Engineer: The binder covers a surface of a bacterial BrnT family toxin made of strands bearing aromatic and aliphatic side chains, bordered by charged residues, helices and a glycine-containing loop.

The target sequence is MEFFKEPLEFEWDAGNREKNFLKHRVSTTECEEVFFDPHKRMIREVLFPAGGRRERRHVLIGRTSEKRVLYVVFTMRTGRIRVISARDLSRRERGLSA

The starting design, a 75-residue helical minibinder, is MLAEIRRRLEKARAFTEQNIYLYQDVVDELEDDIKNGNDSEQVKKDLEEYRRKLERAKRTYRIIERLLKIIKRLQ

Predicted complex (target, then binder):
Amino acid sequence: MEFFKEPLEFEWDAGNREKNFLKHRVSTTECEEVFFDPHKRMIREVLFPAGGRRERRHVLIGRTSEKRVLYVVFTMRTGRIRVISARDLSRRERGLSA
Amino acid sequence: MLAEIRRRLEKARAFTEQNIYLYQDVVDELEDDIKNGNDSEQVKKDLEEYRRKLERAKRTYRIIERLLKIIKRLQ
């Protein structure tokens, strides 16, 4: 609630629009659905390099409308959510996310 | 017991796998930056650093995988 300001706005461009579908068969629609999951969890925050600067990246675990459990890495840019990567949460990983 | 050691190794494997994905994202993006002309000293330094982190994580993952195979065959 406090982290996200409604309405949620997403940033999609050529750099991230198709990447997750091609790599992991996760559509942009499925990515966005996770952010609306009332049971979603923010499990990790890491400062990573990006373009010569540092950028805070967050890991979100949540479900799509069809109950697919996703591991989503995102950052906030100019008040918009930019998805960096998204993939299925593996069975092995479910033991990590408490 | 071997069961507890196995459980801890499985958790370490999952965590290391997550790090591999995170570091790979960073490396891929920094490589793209260089290809697109954003090749400052800091970008190059960061790329070298995260290439090393990525390789270390991959080595750790392989070691954990070998240990798990041995333990599973002993059980």

Analyst: Nothing here is measured; the structures and all effects on binding are computed. Each round modifies the template, meaning the best design so far.

Engineer: The first round is K11→E/E65→Q. Binder K11 rests against target L96, and E65 grazes target R92. Where does the variant land?

Analyst: On par in predicted binding, so the template stays. E11 still meets L96, probably because either side chain offers a hydrocarbon stem. Q65 has no lasting contact, and binder Y61 loses its hydrogen bond to R92.

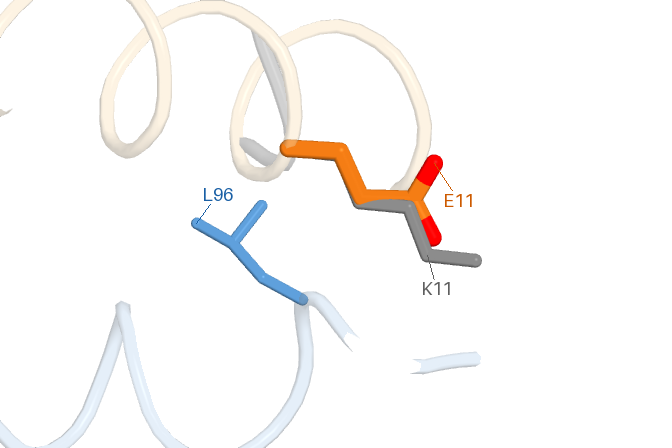
K11→E beside target L96, with the old side chain gray, the new one orange and target residues blue. Each close-up shows one of several predicted models, with close polar atoms joined by dashes; only those that persist from model to model count as bonds in the text.

Engineer: Binder F15 only brushes target R44 and L96. Is F15→V an improvement?

Analyst: No, predicted binding is neither better nor worse, and F15 stays. Valine settles against L96, suggesting this peripheral site can do without a ring.

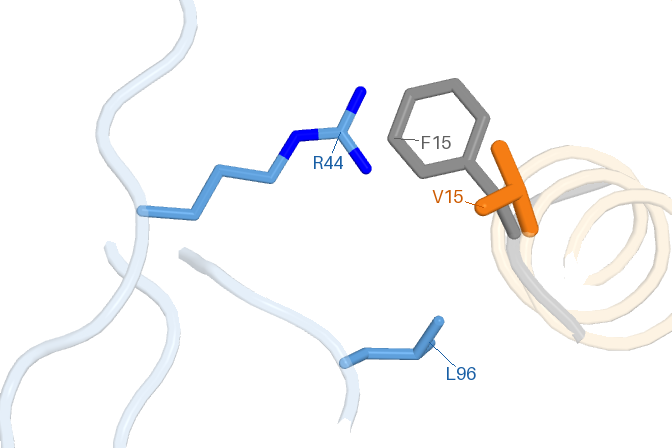
F15→V with target R44 and L96.

Engineer: Binder E17 lightly touches target S90 and R92, while binder R56 has no stable partner. How would E17→G/R56→E fare?

Analyst: Likely better, and it becomes the template. Neither new residue holds a contact, though binder Q18 switches its hydrogen bond from target E93 to Y71. The contacts don't explain the gain or assign it to either mutation.

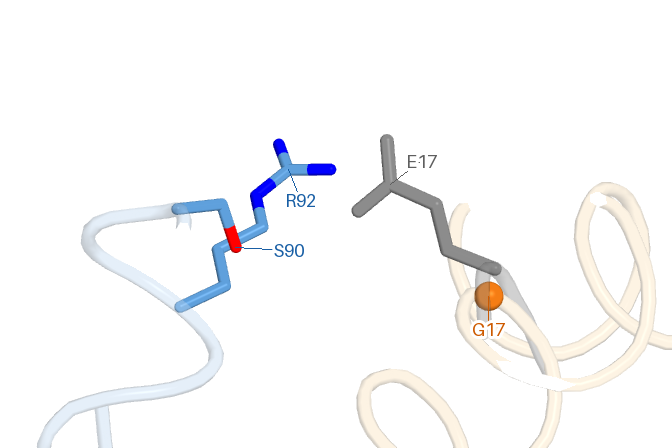
E17→G with target S90 and R92.

Engineer: Binder Y50, in the second helix, lies against target F48 and P49. Which way does Y50→F move binding?

Analyst: Upward in the prediction, so it is carried forward. F50 keeps both partners, and binder Q18 returns to target E93. This nonpolar patch probably prefers a ring without a hydroxyl, which is costly to shield from water.

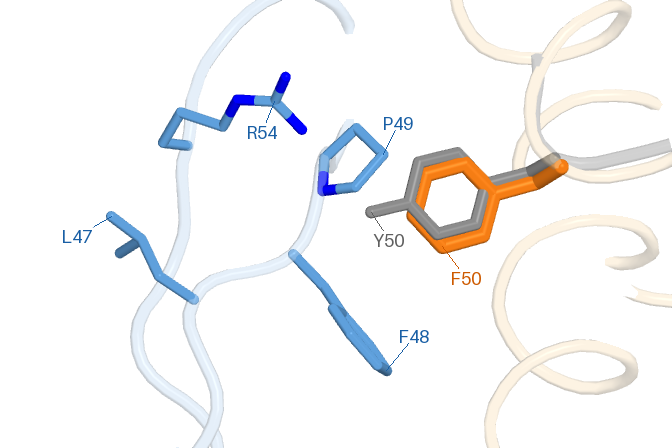
Y50→F with target L47, F48, P49 and R54.

Engineer: Binder Y21 lies against target Y71, S85 and R87, hydrogen bonding to S85 and the A86 backbone. Binder D46 touches target P49. Does Y21→E/D46→E improve, impair or maintain binding?

Analyst: It likely impairs it greatly. The binder adopts a different pose, with E21 hydrogen bonding to target H24 and E46 pairing with target R56 and R57. Losing the ring may unseat the helix, though either mutation could contribute.

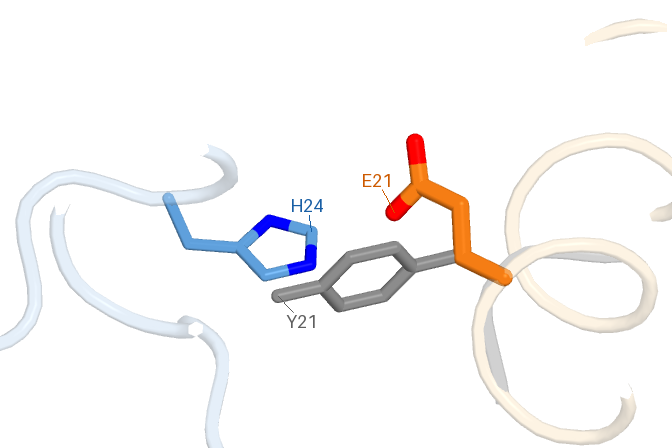
Y21→E with target H24, the old binder laid onto the new pose.

Engineer: Where does Y21→F alone land, removing the hydroxyl from that same ring?

Analyst: Level with the template in the model, so it isn't adopted. F21 contacts target H24, Y71, V73, S85 and R87. The extra packing may offset the lost hydrogen bonds.

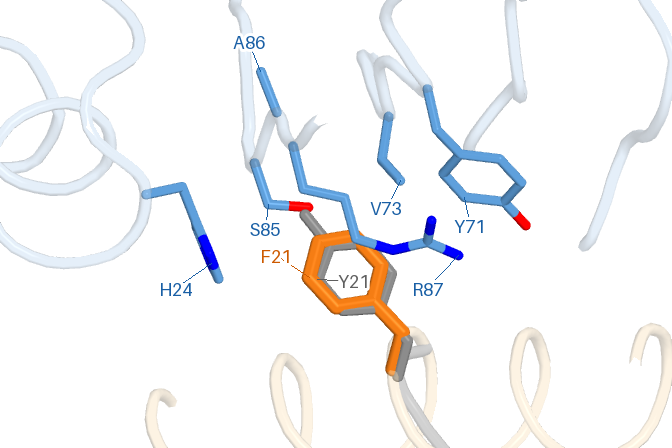
Y21→F with target H24, Y71, V73, S85, A86 and R87.

Engineer: Next is Y21→F/D25→N. Besides Y21, that changes binder D25, which hydrogen bonds to target S85. Is it an improvement?

Analyst: No, a predicted regression. F21 packs much as before, and N25 keeps the S85 bond. Since Y21→F alone is neutral, D25→N is the likely cause; a negative charge may suit this arginine-rich face better than an amide.

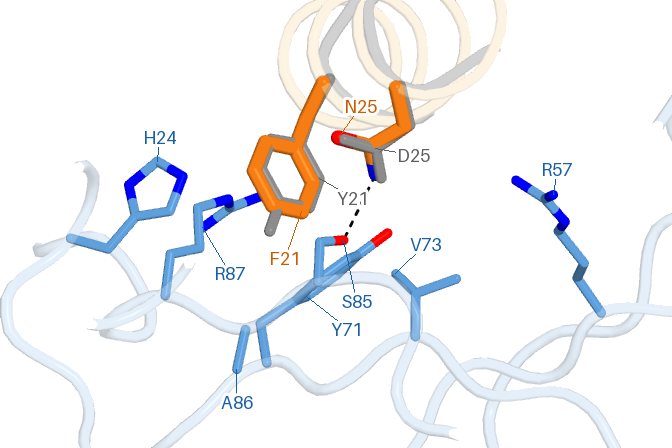
Y21→F/D25→N with target H24, R57, Y71, V73, S85, A86 and R87.

Engineer: Binder D28 forms a salt bridge with target K23, and F50 covers target F48 and P49. How would D28→G/F50→N fare?

Analyst: Likely far worse. G28 loses the bridge, N50 hardly reaches its patch, and binder L22 and V26 lose contact with F48 and P49, respectively. The hydrophobic cluster seems to loosen, and glycine may also weaken the helix.

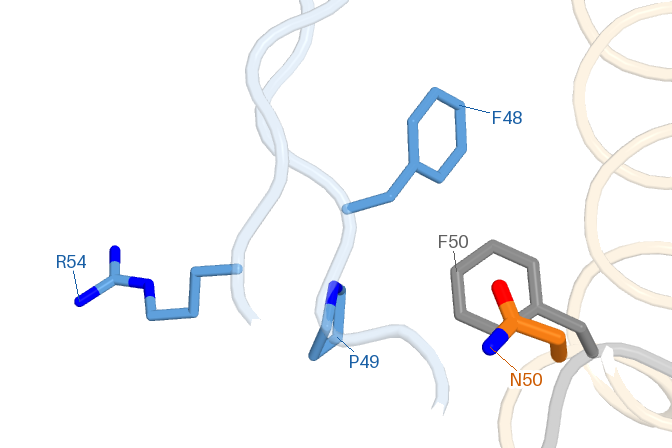
F50→N with target F48, P49 and R54.

Engineer: Binder Q18 touches target Y71 and hydrogen bonds to E93, near Y21's place against Y71, S85 and R87. Which way does Q18→M/Y21→D go?

Analyst: Steeply downward in predicted binding. The pose shifts, and M18 meets target I43, R44, Y71 and L96. D21 forms salt bridges with target R87 and R92 but sits near the like-charged E93. Those bridges apparently cannot replace the ring and Q18's hydrogen bond.

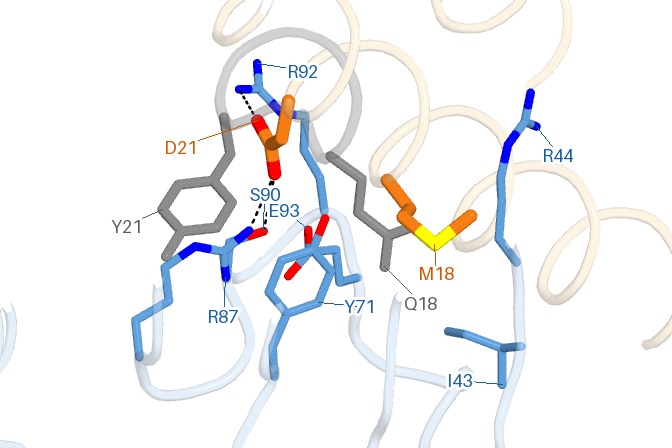
Q18→M/Y21→D with target I43, R44, Y71, R87, S90, R92 and E93.

Engineer: Y21→H/L30→F changes that tyrosine again, along with a binder leucine that skims target P49 and G51. What is the estimate?

Analyst: It likely impairs binding severely. H21 touches target Y71 and hydrogen bonds to R87 but misses S85, while F30 finds no steady partner. Binder Q18 loses E93, and V26 loses P49. A smaller, more polar ring may fill the site poorly, though the mutations aren't separated.

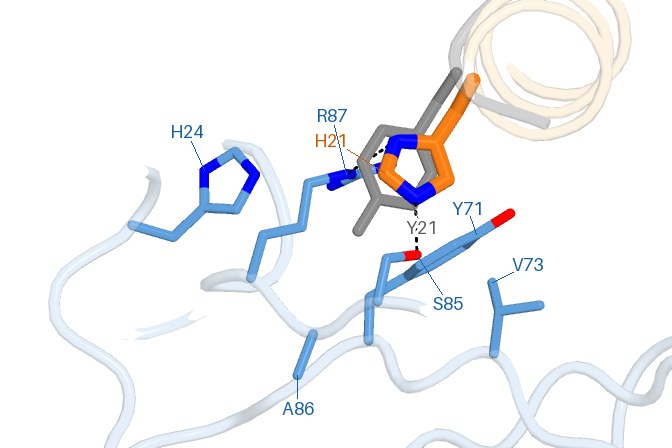
Y21→H with target H24, Y71, V73, S85, A86 and R87.

Engineer: Binder A14 sits against target E93 and L96. Where does A14→V/Y21→F land, with the tyrosine's hydrogen bonds again at stake?

Analyst: Above the template in the prediction, and both mutations are kept. V14 adds target R92 to its partners, and F21 covers Y71, V73, S85 and R87. Given that Y21→F alone is neutral, valine probably supplies the gain by filling more space, perhaps with help from F21.

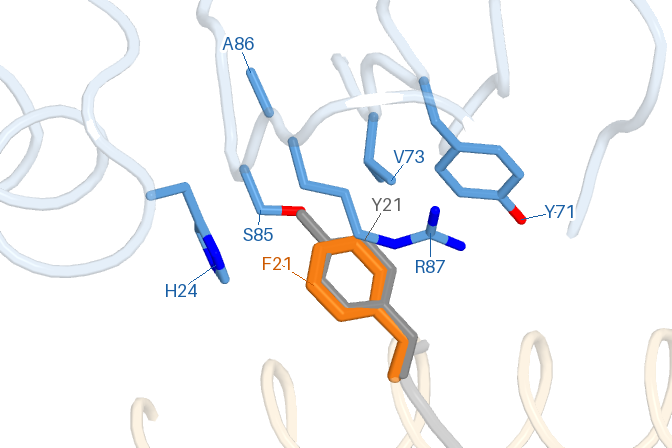
Y21→F with target H24, Y71, V73, S85, A86 and R87.

Engineer: Binder R13 lies against target R92, positive beside positive, and V26 contacts target F48 and P49. Is R13→E/V26→D an improvement?

Analyst: No, a large predicted regression. E13 gains a salt bridge with R92, but D26 retains only F48, which binder L22 and Y23 both lose. A charge inside this hydrophobic cluster is the likelier problem, though it isn't isolated.

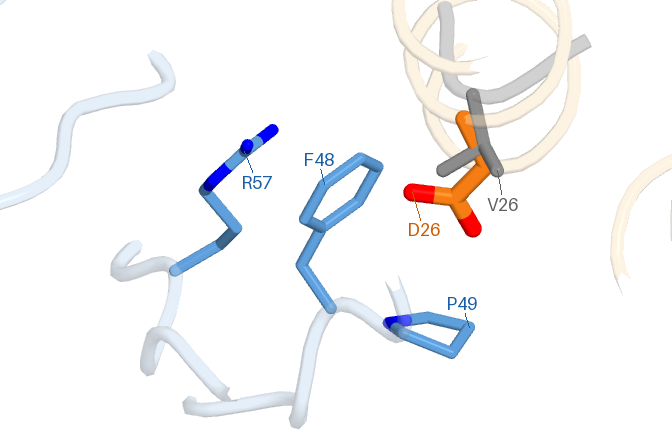
V26→D with target F48, P49 and R57.

Engineer: Binder K11 touches target L96, and Q18 meets Y71 while hydrogen bonding to E93. How would K11→Y/Q18→H fare?

Analyst: Likely much worse. Yet Y11 and H18 keep the same partners, including the hydrogen bond, so the contacts leave the drop unexplained.

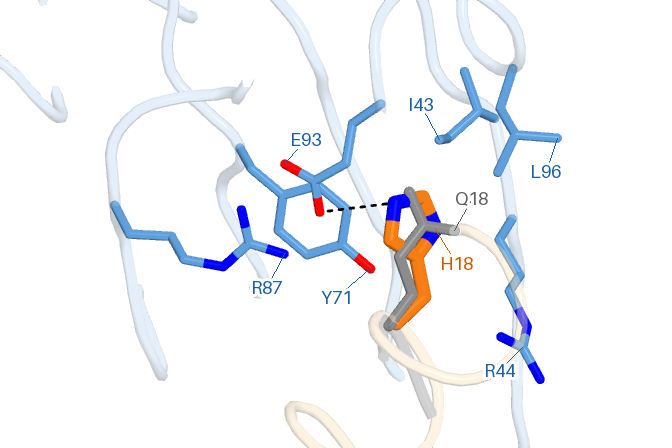
Q18→H with target I43, R44, Y71, R87, E93 and L96.

Engineer: Binder L22 nestles among target R44, F48 and V73, and F50 lies against F48 and P49. Which way does L22→F/F50→Y move binding?

Analyst: Sharply downward in the model. F22 contacts target V46 and R57 instead, and binder Y50 and Y23 both lose F48. Phenylalanine may be too bulky for leucine's place, and F50→Y also undoes an earlier gain.

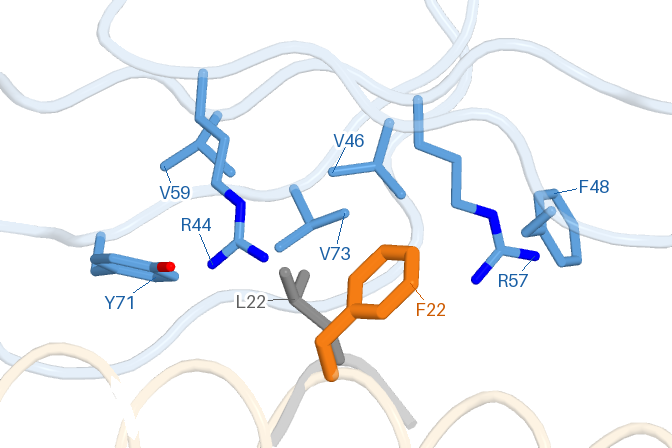
L22→F with target R44, V46, F48, R57, V59, Y71 and V73.

Engineer: R13→E/L30→F combines the arginine beside target R92 with the leucine skimming P49 and G51. What is the estimate?

Analyst: It likely impairs binding. E13 again pairs with R92, and F30 reaches target P49 and A50. However, binder V26, Q42 and V43 lose target P49, G52 and G51, respectively. The larger ring may push that loop away, although R13→E could share the blame.

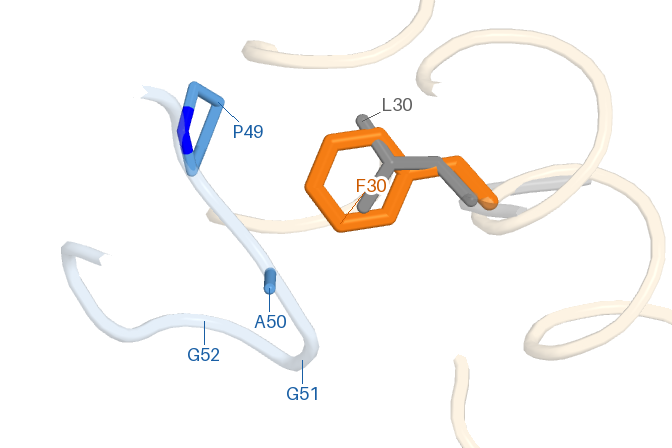
L30→F with target P49, A50, G51 and G52.

Engineer: Binder E29 forms a salt bridge with target R57, and binder E49 just reaches target R54. Where does E29→W/E49→G land?

Analyst: Far below the template in the prediction. The model cannot place the binder reliably, so no new contacts can be trusted. Losing the bridge, adding bulk and putting glycine in a helix could all contribute.

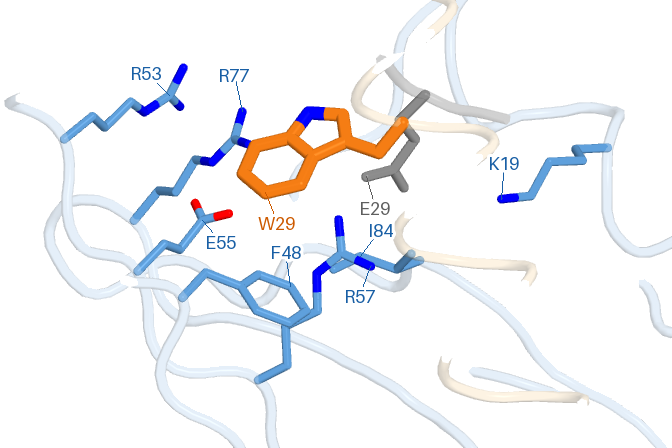
E29→W with target K19, F48, R53, E55, R57, R77 and I84.

Engineer: Which design is best overall?

Analyst: The one carrying A14→V/E17→G/Y21→F/Y50→F/R56→E. It is predicted to bind far better than the start, with a confidently modelled interface.

Its sequence is MLAEIRRRLEKARVFTGQNIFLYQDVVDELEDDIKNGNDSEQVKKDLEEFRRKLEEAKRTYRIIERLLKIIKRLQ

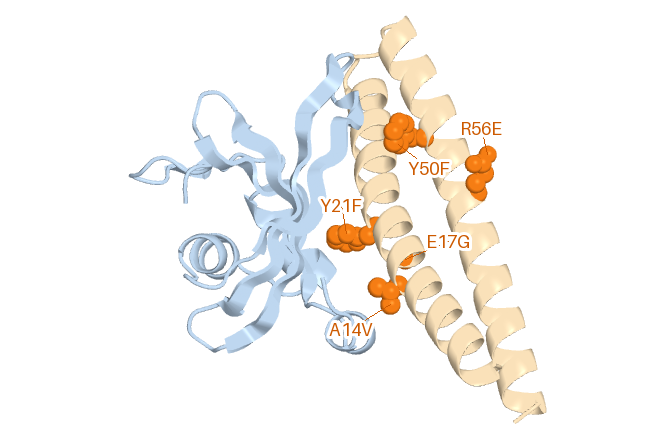
The final complex, with the target pale blue, the binder pale orange and side chains that differ from the start as orange spheres.

Engineer: What does this target want from a binder?

Analyst: The predictions favor a hydrophobic center: binder L22, V26 and F50 around target F48 and P49, and phenylalanine or tyrosine at binder position 21 against target Y71, S85 and R87. Valine at binder position 14 appears to suit the target helix bearing R92 and E93.

Around that center, they favor keeping binder Q18 by target E93, D25 by S85, D28 by K23 and E29 by R57, though most of that evidence comes from paired mutations. Binder position 15 accepts a smaller hydrophobic residue.

Designs fare worse in the model with acids at binder positions 21 or 26, asparagine at 25 or 50, or large rings at 22, 29 or 30. New salt bridges do not rescue variants that give up the central packing.